User: The target is the bacterial ribosomal silencing factor RsfS.

Target sequence: MNIDKLAQAIEVLTDMKARDGKIIEVGPYCSYADYFVVVSATSTVHAQAMSSALRSLANGSANPEGYNTGQWILNDLGDIVVHIFLQETRSYYQFDKLWSHAPTVAIDFTPGQHQDIHKQVLSM

Starting nanobody, numbered sequentially: QVQLQESGGGLVQAGGSLRVSCAASGRTSGIMAMAWFRQAPGKEREFLAAMIGEKIAVYGDSVRGRFTISRDYAKNSVDLQLDGLRPEDTAVYYCAAYAVEDDDDGPELIEYWGQGTQVTVSS

Predicted starting complex, target first:
Amino acid sequence: MNIDKLAQAIEVLTDMKARDGKIIEVGPYCSYADYFVVVSATSTVHAQAMSSALRSLANGSANPEGYNTGQWILNDLGDIVVHIFLQETRSYYQFDKLWSHAPTVAIDFTPGQHQDIHKQVLSM
Amino acid sequence: QVQLQESGGGLVQAGGSLRVSCAASGRTSGIMAMAWFRQAPGKEREFLAAMIGEKIAVYGDSVRGRFTISRDYAKNSVDLQLDGLRPEDTAVYYCAAYAVEDDDDGPELIEYWGQGTQVTVSS
Repeated sequence: MNIDKLAQAIEVLTDMKARDGKIIEVGPYCSYADYFVVVSATSTVHAQAMSSALRSLANGSANPEGYNTGQWILNDLGDIVVHIFLQETRSYYQFDKLWSHAPTVAIDFTPGQHQDIHKQVLSM
Repeated sequence: QVQLQESGGGLVQAGGSLRVSCAASGRTSGIMAMAWFRQAPGKEREFLAAMIGEKIAVYGDSVRGRFTISRDYAKNSVDLQLDGLRPEDTAVYYCAAYAVEDDDDGPELIEYWGQGTQVTVSS
């Protein structure tokens, strides 16, 4: 588990003005990753820009799946997968039900707010 | 615009194994995830596993360690290997697909379902 990488990813997303973020502890349910981070973008260009900003944290992969459409981009950071949804696409509650059994923490993207990711993840 | 067809169900003895398969056809380029659910008589539909993108496998708590989801990229199909089967696993197994579509009303995530395949585990 790399909580520092999680905090770094959330800092990038905060700087890029991501919206409606949540951290989902998927480790017990997913053999690939420990956390999903789910955020919304206001446009396809915004989603692509956020994905590009995460590139330095990426797990050596080529182009993120879904990048070209900008509607749902899967950003593989290794132990962390960042899901970037265009906000119109994200309203689909059936996908969210897949995680209803996993601990979740909301991300506060309010400008001027500082979030202690280590403390929040430990309280999950 | 997406059609899902499950196959591979049947009757098996307790402790046995089955592989169920879900083939997608139609406009499949927008599919971002495929998932397996099951529903036993008198019970709510239960999430079993999902393949998100090409390689991210996620499992429901009750089946973790016994079931394995895999993707056949050439057939646009997602398979669920069912090992260590118990009578309690008897259910109709349903495939779902989650596709992103962009139309004149904006982008939309659409959920498609197959008809289901029966798995029966005898003691």

Expert: All structures and binding outcomes here are computed predictions, not measurements.

User: The binder's Met32, in CDR1, rests against the target's Trp72 and Leu74. Is binding preserved in the Met32Leu variant?

Expert: No, predicted binding is reduced. Leu32 keeps Trp72 but loses Leu74, probably because a shorter, branched side chain cannot span both as flexible methionine does.

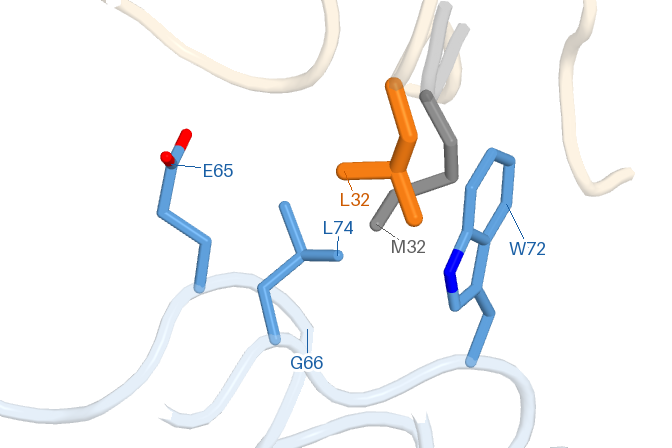
Met32Leu, with the old side chain gray, the new one orange, and target residues Glu65, Gly66, Trp72 and Leu74 blue. The close-ups each come from a single predicted structure, whose polar contacts are dashed; the description keeps to bonds found in a majority of the models.

User: In CDR3, Tyr98 has no stable target contact and Glu108 only grazes the target's Thr89. What happens if we go with Tyr98His/Glu108Asp?

Expert: Predicted binding gets much weaker. His98 just brushes the target's Trp72 and Gln94, and Asp108 holds no contact. These small differences don't explain so large a drop.

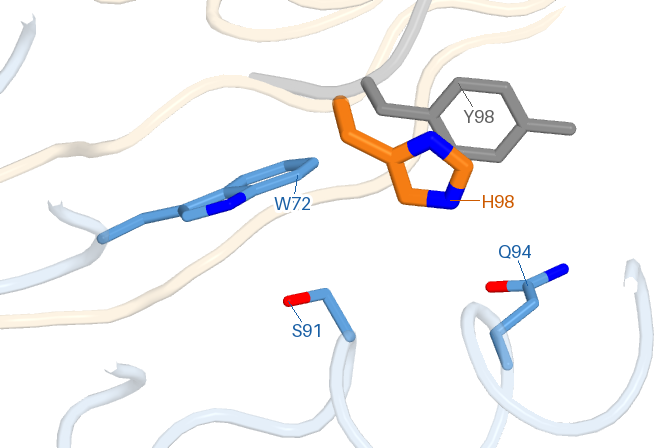
Tyr98His near the target's Trp72, Ser91 and Gln94.

User: What's the likely effect of Pro107Gly? This CDR3 proline lies against the target's Gln71 and Leu86.

Expert: Likely no real change, so the parent stays. Gly107 only skims those residues and nearby Glu88 and Thr89, suggesting that the proline ring is dispensable.

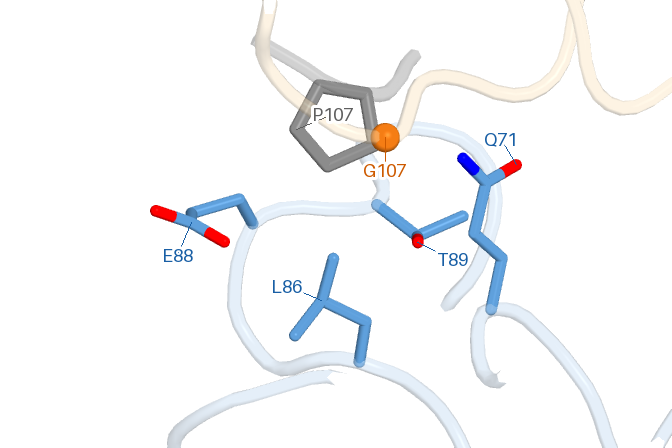
Pro107Gly beside the target's Gln71, Leu86, Glu88 and Thr89.

User: Val58 in CDR2 sits among the target's Tyr29, Cys30, Phe36 and Trp99, while Val100 in CDR3 meets Gln71 and Trp72. Would Val58Thr/Val100Leu be a gain or a loss?

Expert: A large predicted loss. Thr58 gives up Tyr29 and Phe36, and Leu100 gives up Trp72. A hydroxyl may suit that hydrophobic patch poorly, though either mutation could be responsible.

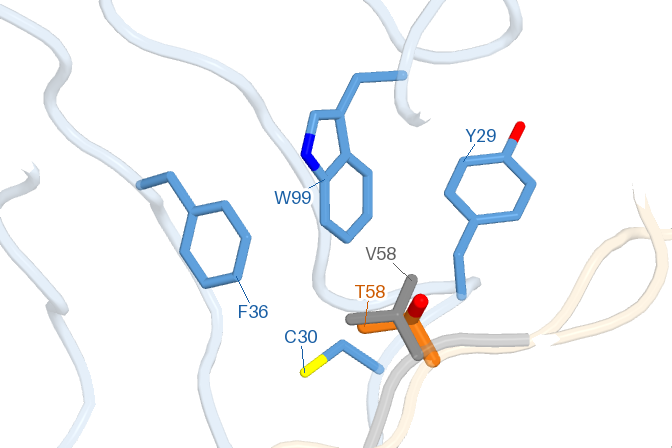
Val58Thr among the target's Tyr29, Cys30, Phe36 and Trp99.

User: Gly53 in CDR2 lightly touches the target's Glu65 and Leu74, and Leu109 in CDR3 presses on Trp72 and Tyr92. Which way does Gly53Asn/Leu109Val shift affinity?

Expert: Downward; predicted affinity drops sharply, and no reliable bound arrangement emerges. Asparagine might crowd the CDR2 turn, or valine might fall short of the aromatic rings.

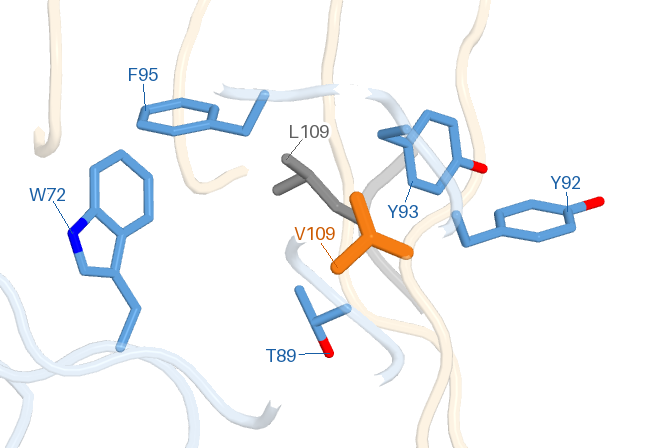
Leu109Val with the target's Trp72, Thr89, Tyr92, Tyr93 and Phe95.

User: Is binding preserved, improved, or reduced following Gly53Asn/Val58Ile/Val100Leu? In the parent, these positions lie by the target's Glu65, Trp99 and Trp72, respectively.

Expert: Greatly reduced in the prediction, with the placement again uncertain. Asn53 is common to this variant and the previous one, which makes it a suspect without isolating it.

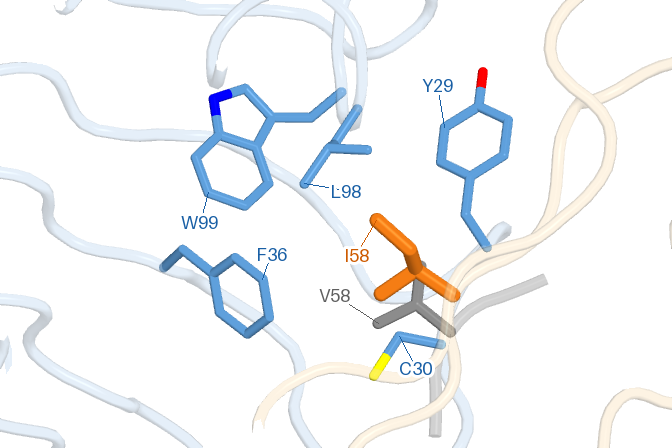
Val58Ile with the target's Tyr29, Cys30, Phe36, Leu98 and Trp99.

User: Ile52 in CDR2 nestles against the target's Phe36, Leu74, His83 and Phe95, and Gly53 grazes Glu65 and Leu74. Does Ile52Val/Gly53Lys preserve binding?

Expert: No, predicted binding is much reduced, and the complex cannot be modelled with confidence. Valine could underfill the hydrophobic site, while lysine adds bulk where glycine may be needed.

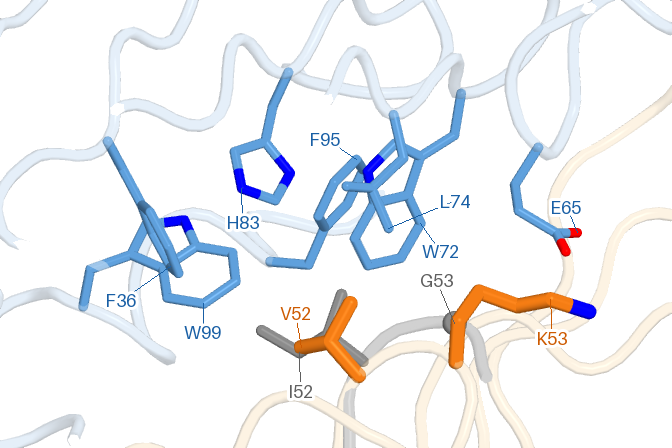
Ile52Val/Gly53Lys with target residues including Phe36, Glu65, Leu74, His83 and Phe95.

User: What happens with Pro107Asp, replacing the proline against the target's Gln71 and Leu86?

Expert: Predicted binding gets weaker. Asp107 keeps only Leu86, and the binder's Ile52 slips off the target's His83 and Phe95. Since glycine is tolerated here, the likelier problem is negative charge near the target's Glu88.

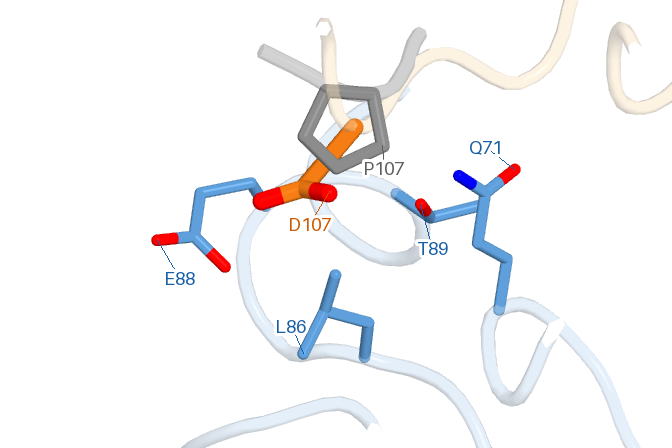
Pro107Asp beside the target's Gln71, Leu86, Glu88 and Thr89.

User: Glu111 in CDR3 makes only glancing contact with the target's Gln94. What's the likely effect of Glu111Ile?

Expert: Likely a gain in binding, and this variant becomes the parent. Ile111 settles against Gln94. A nonpolar side chain probably costs less to shield from water than a carboxylate with no partner.

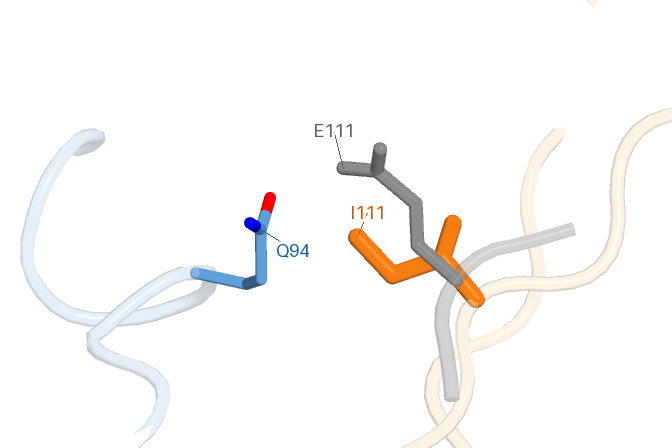
Glu111Ile next to the target's Gln94.

User: Val58 now contacts the target's Cys30 and Trp99, and Tyr98 brushes Trp72, Gln94 and Leu98. Would Val58Asn/Tyr98Leu be a gain or a loss?

Expert: A large predicted loss, with no dependable model of the complex. As with threonine, a polar group at binder position 58 may be unwelcome, but the two mutations cannot be separated.

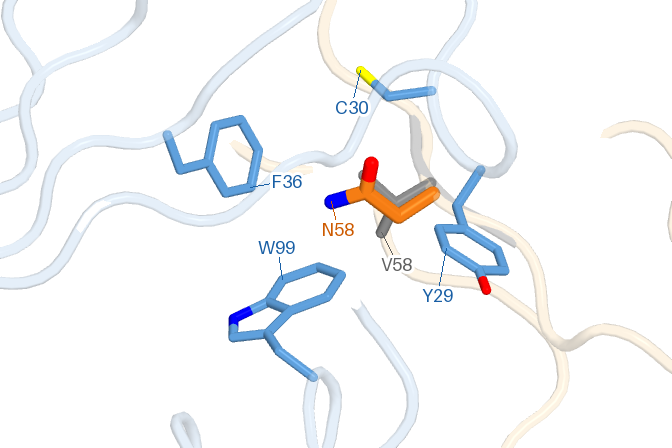
Val58Asn, overlaid on the earlier design's pose, with the target's Tyr29, Cys30, Phe36 and Trp99.

User: Predict how Val58Phe/Asp102Glu shifts affinity. Val58 lies on the target's Cys30 and Trp99, and Asp102 in CDR3 hardly reaches Gln71.

Expert: Upward; affinity likely rises, and both mutations enter the parent. Phe58 meets the target's Val26, Tyr29, Phe36, Trp99 and His101, while Glu102 remains peripheral. The binder's Phe47 and Tyr59 also pick up His101. Fuller coverage of this aromatic patch is a plausible reason, although neither mutation is tested alone.

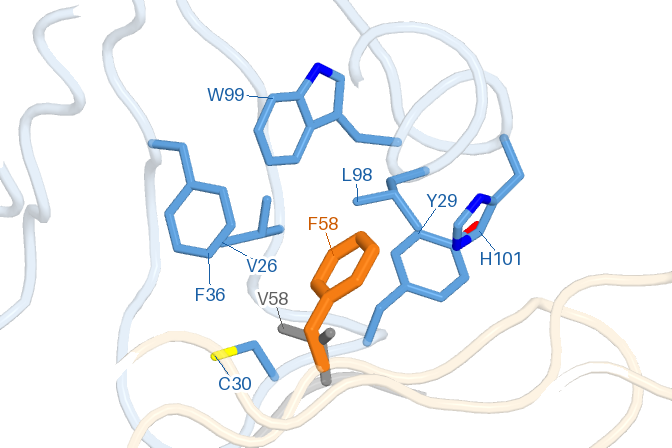
Val58Phe among the target's Val26, Tyr29, Phe36, Trp99 and His101.

User: In CDR2, Ile52 touches the target's Phe36, Trp72 and Leu74, Lys55 leans on Tyr32, and Tyr59 hydrogen-bonds through its backbone to Tyr29 and His101. Is binding preserved, improved, or reduced following Ile52Tyr/Lys55Asp/Tyr59His?

Expert: Greatly reduced, by prediction. Tyr52 reaches the target's His83, Phe95 and Leu98 but leaves Leu74. Asp55 nearly lets go of Tyr32, and His59 loses the His101 bond. The binder's Glu54 also loses its backbone bond to the target's Glu65. The bulky ring may displace the loop, and aspartate lacks lysine's long aliphatic stem.

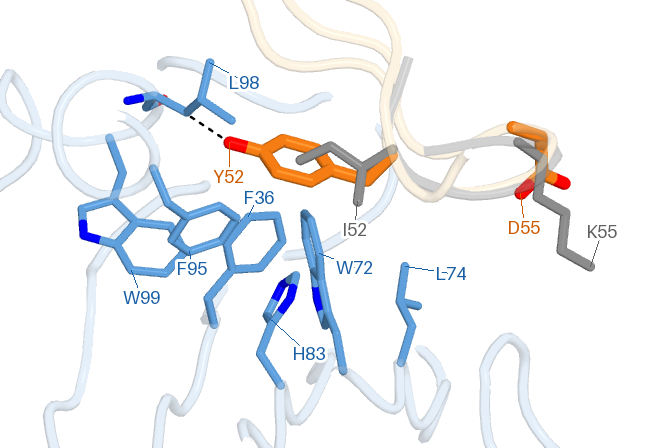
Ile52Tyr/Lys55Asp with target residues including Phe36, Trp72, Leu74, His83 and Phe95.

User: The parent's Tyr98 now rests on the target's Phe95 and Leu98. Is binding preserved in the Tyr98Asn variant?

Expert: No, predicted binding falls steeply. Asn98 touches the target's Tyr93 and Phe95 but loses Leu98, and the binder's Phe47, Ile52 and Pro107 each shed a contact. In this parent, the ring seems to help seat the interface.

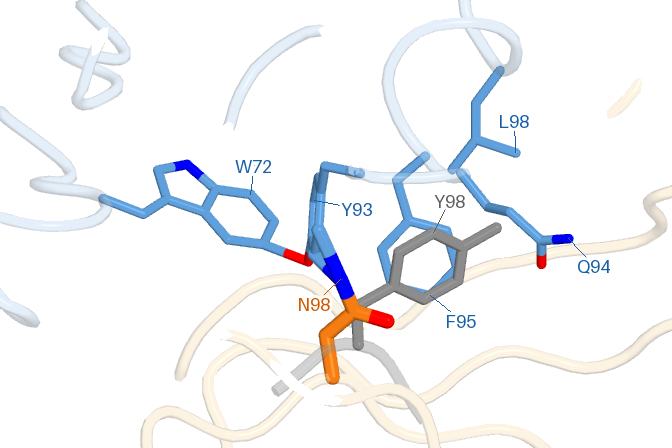
Tyr98Asn near the target's Tyr93, Phe95 and Leu98.

User: Pro107 currently contacts the target's Gln71, Leu86 and Glu88. What happens if we go with Pro107Gln?

Expert: Nothing really; predicted binding is roughly unchanged, and the parent stays. Gln107 keeps only Gln71, again suggesting that this site accepts uncharged replacements.

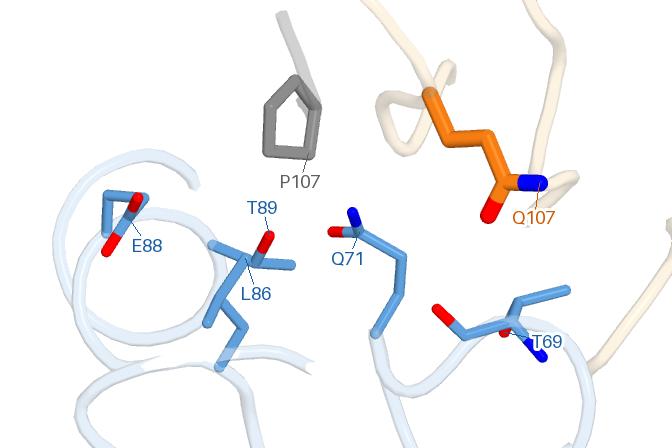
Pro107Gln with the target's Thr69, Gln71, Leu86, Glu88 and Thr89.

User: What's the likely effect of Phe58Val/Tyr98Asn/Pro107Gln? Phe58 covers the patch around the target's Trp99, Tyr98 meets Phe95 and Leu98, and Pro107 meets Gln71, Leu86 and Glu88.

Expert: Likely a gain in binding, so all three are kept. The nanobody shifts on the target. Val58 contacts the target's Cys30, Phe36 and Trp99, Asn98 rests on Tyr93, and Gln107 hydrogen-bonds to Gln71 and the Thr69 backbone. The binder's Ala57 and Arg64 gain bonds to the backbones of the target's Ser31 and Pro28.

Alone, Asn98 is strongly unfavorable and Gln107 neutral, so the benefit depends on the combination. Smaller residues at 58 and 98 may let the binder settle where glutamine finds partners.

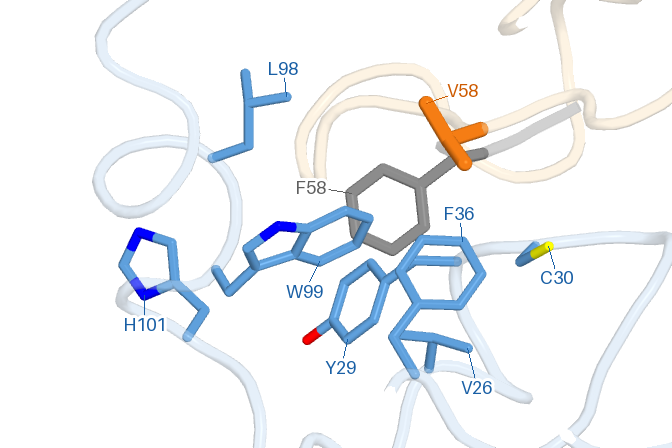
Phe58Val with the target's Cys30, Phe36, Trp99 and neighbors.

User: Which design is best overall?

Expert: This last variant, which carries Tyr98Asn/Asp102Glu/Pro107Gln/Glu111Ile relative to the start. Its interface is confidently modelled, and its predicted binding is far better than the starting nanobody's.

Its sequence: QVQLQESGGGLVQAGGSLRVSCAASGRTSGIMAMAWFRQAPGKEREFLAAMIGEKIAVYGDSVRGRFTISRDYAKNSVDLQLDGLRPEDTAVYYCAANAVEEDDDGQELIIYWGQGTQVTVSS

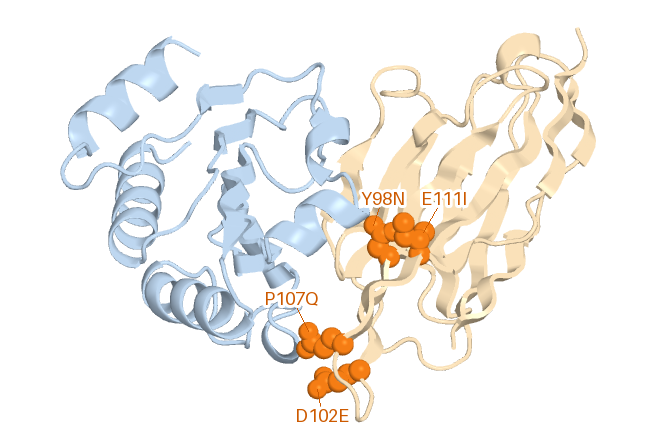
The whole final complex, with the target pale blue, the binder pale orange, and side chains that differ from the start as orange spheres.

User: What does this target want from a binder?

Expert: The predictions favor hydrophobic packing edged by backbone hydrogen bonds. The binder's flexible Met32 and aliphatic Ile52 cover the target's Trp72 and Leu74. Ile56 and a nonpolar residue at 58, valine or phenylalanine depending on context, cover the region around the target's Phe36. Alongside, the binder's Ala57 and Tyr59 pair backbones with the target's Ser31 and Tyr29.

In CDR3, the favored design places nonpolar Leu109 and Ile111 against the target's Tyr92 and Tyr93, with the binder's Ala99, Leu109 and Ile110 adding backbone bonds to those tyrosines. Neutral, polar Gln107 engages the target's Thr69 and Gln71.

The predictions argue against leucine at binder position 32, aspartate at 107, and Asn98 without its companion mutations. Replacing Gly53 or Ile52, or making 58 polar, also looks risky, though that evidence comes only from combined mutations.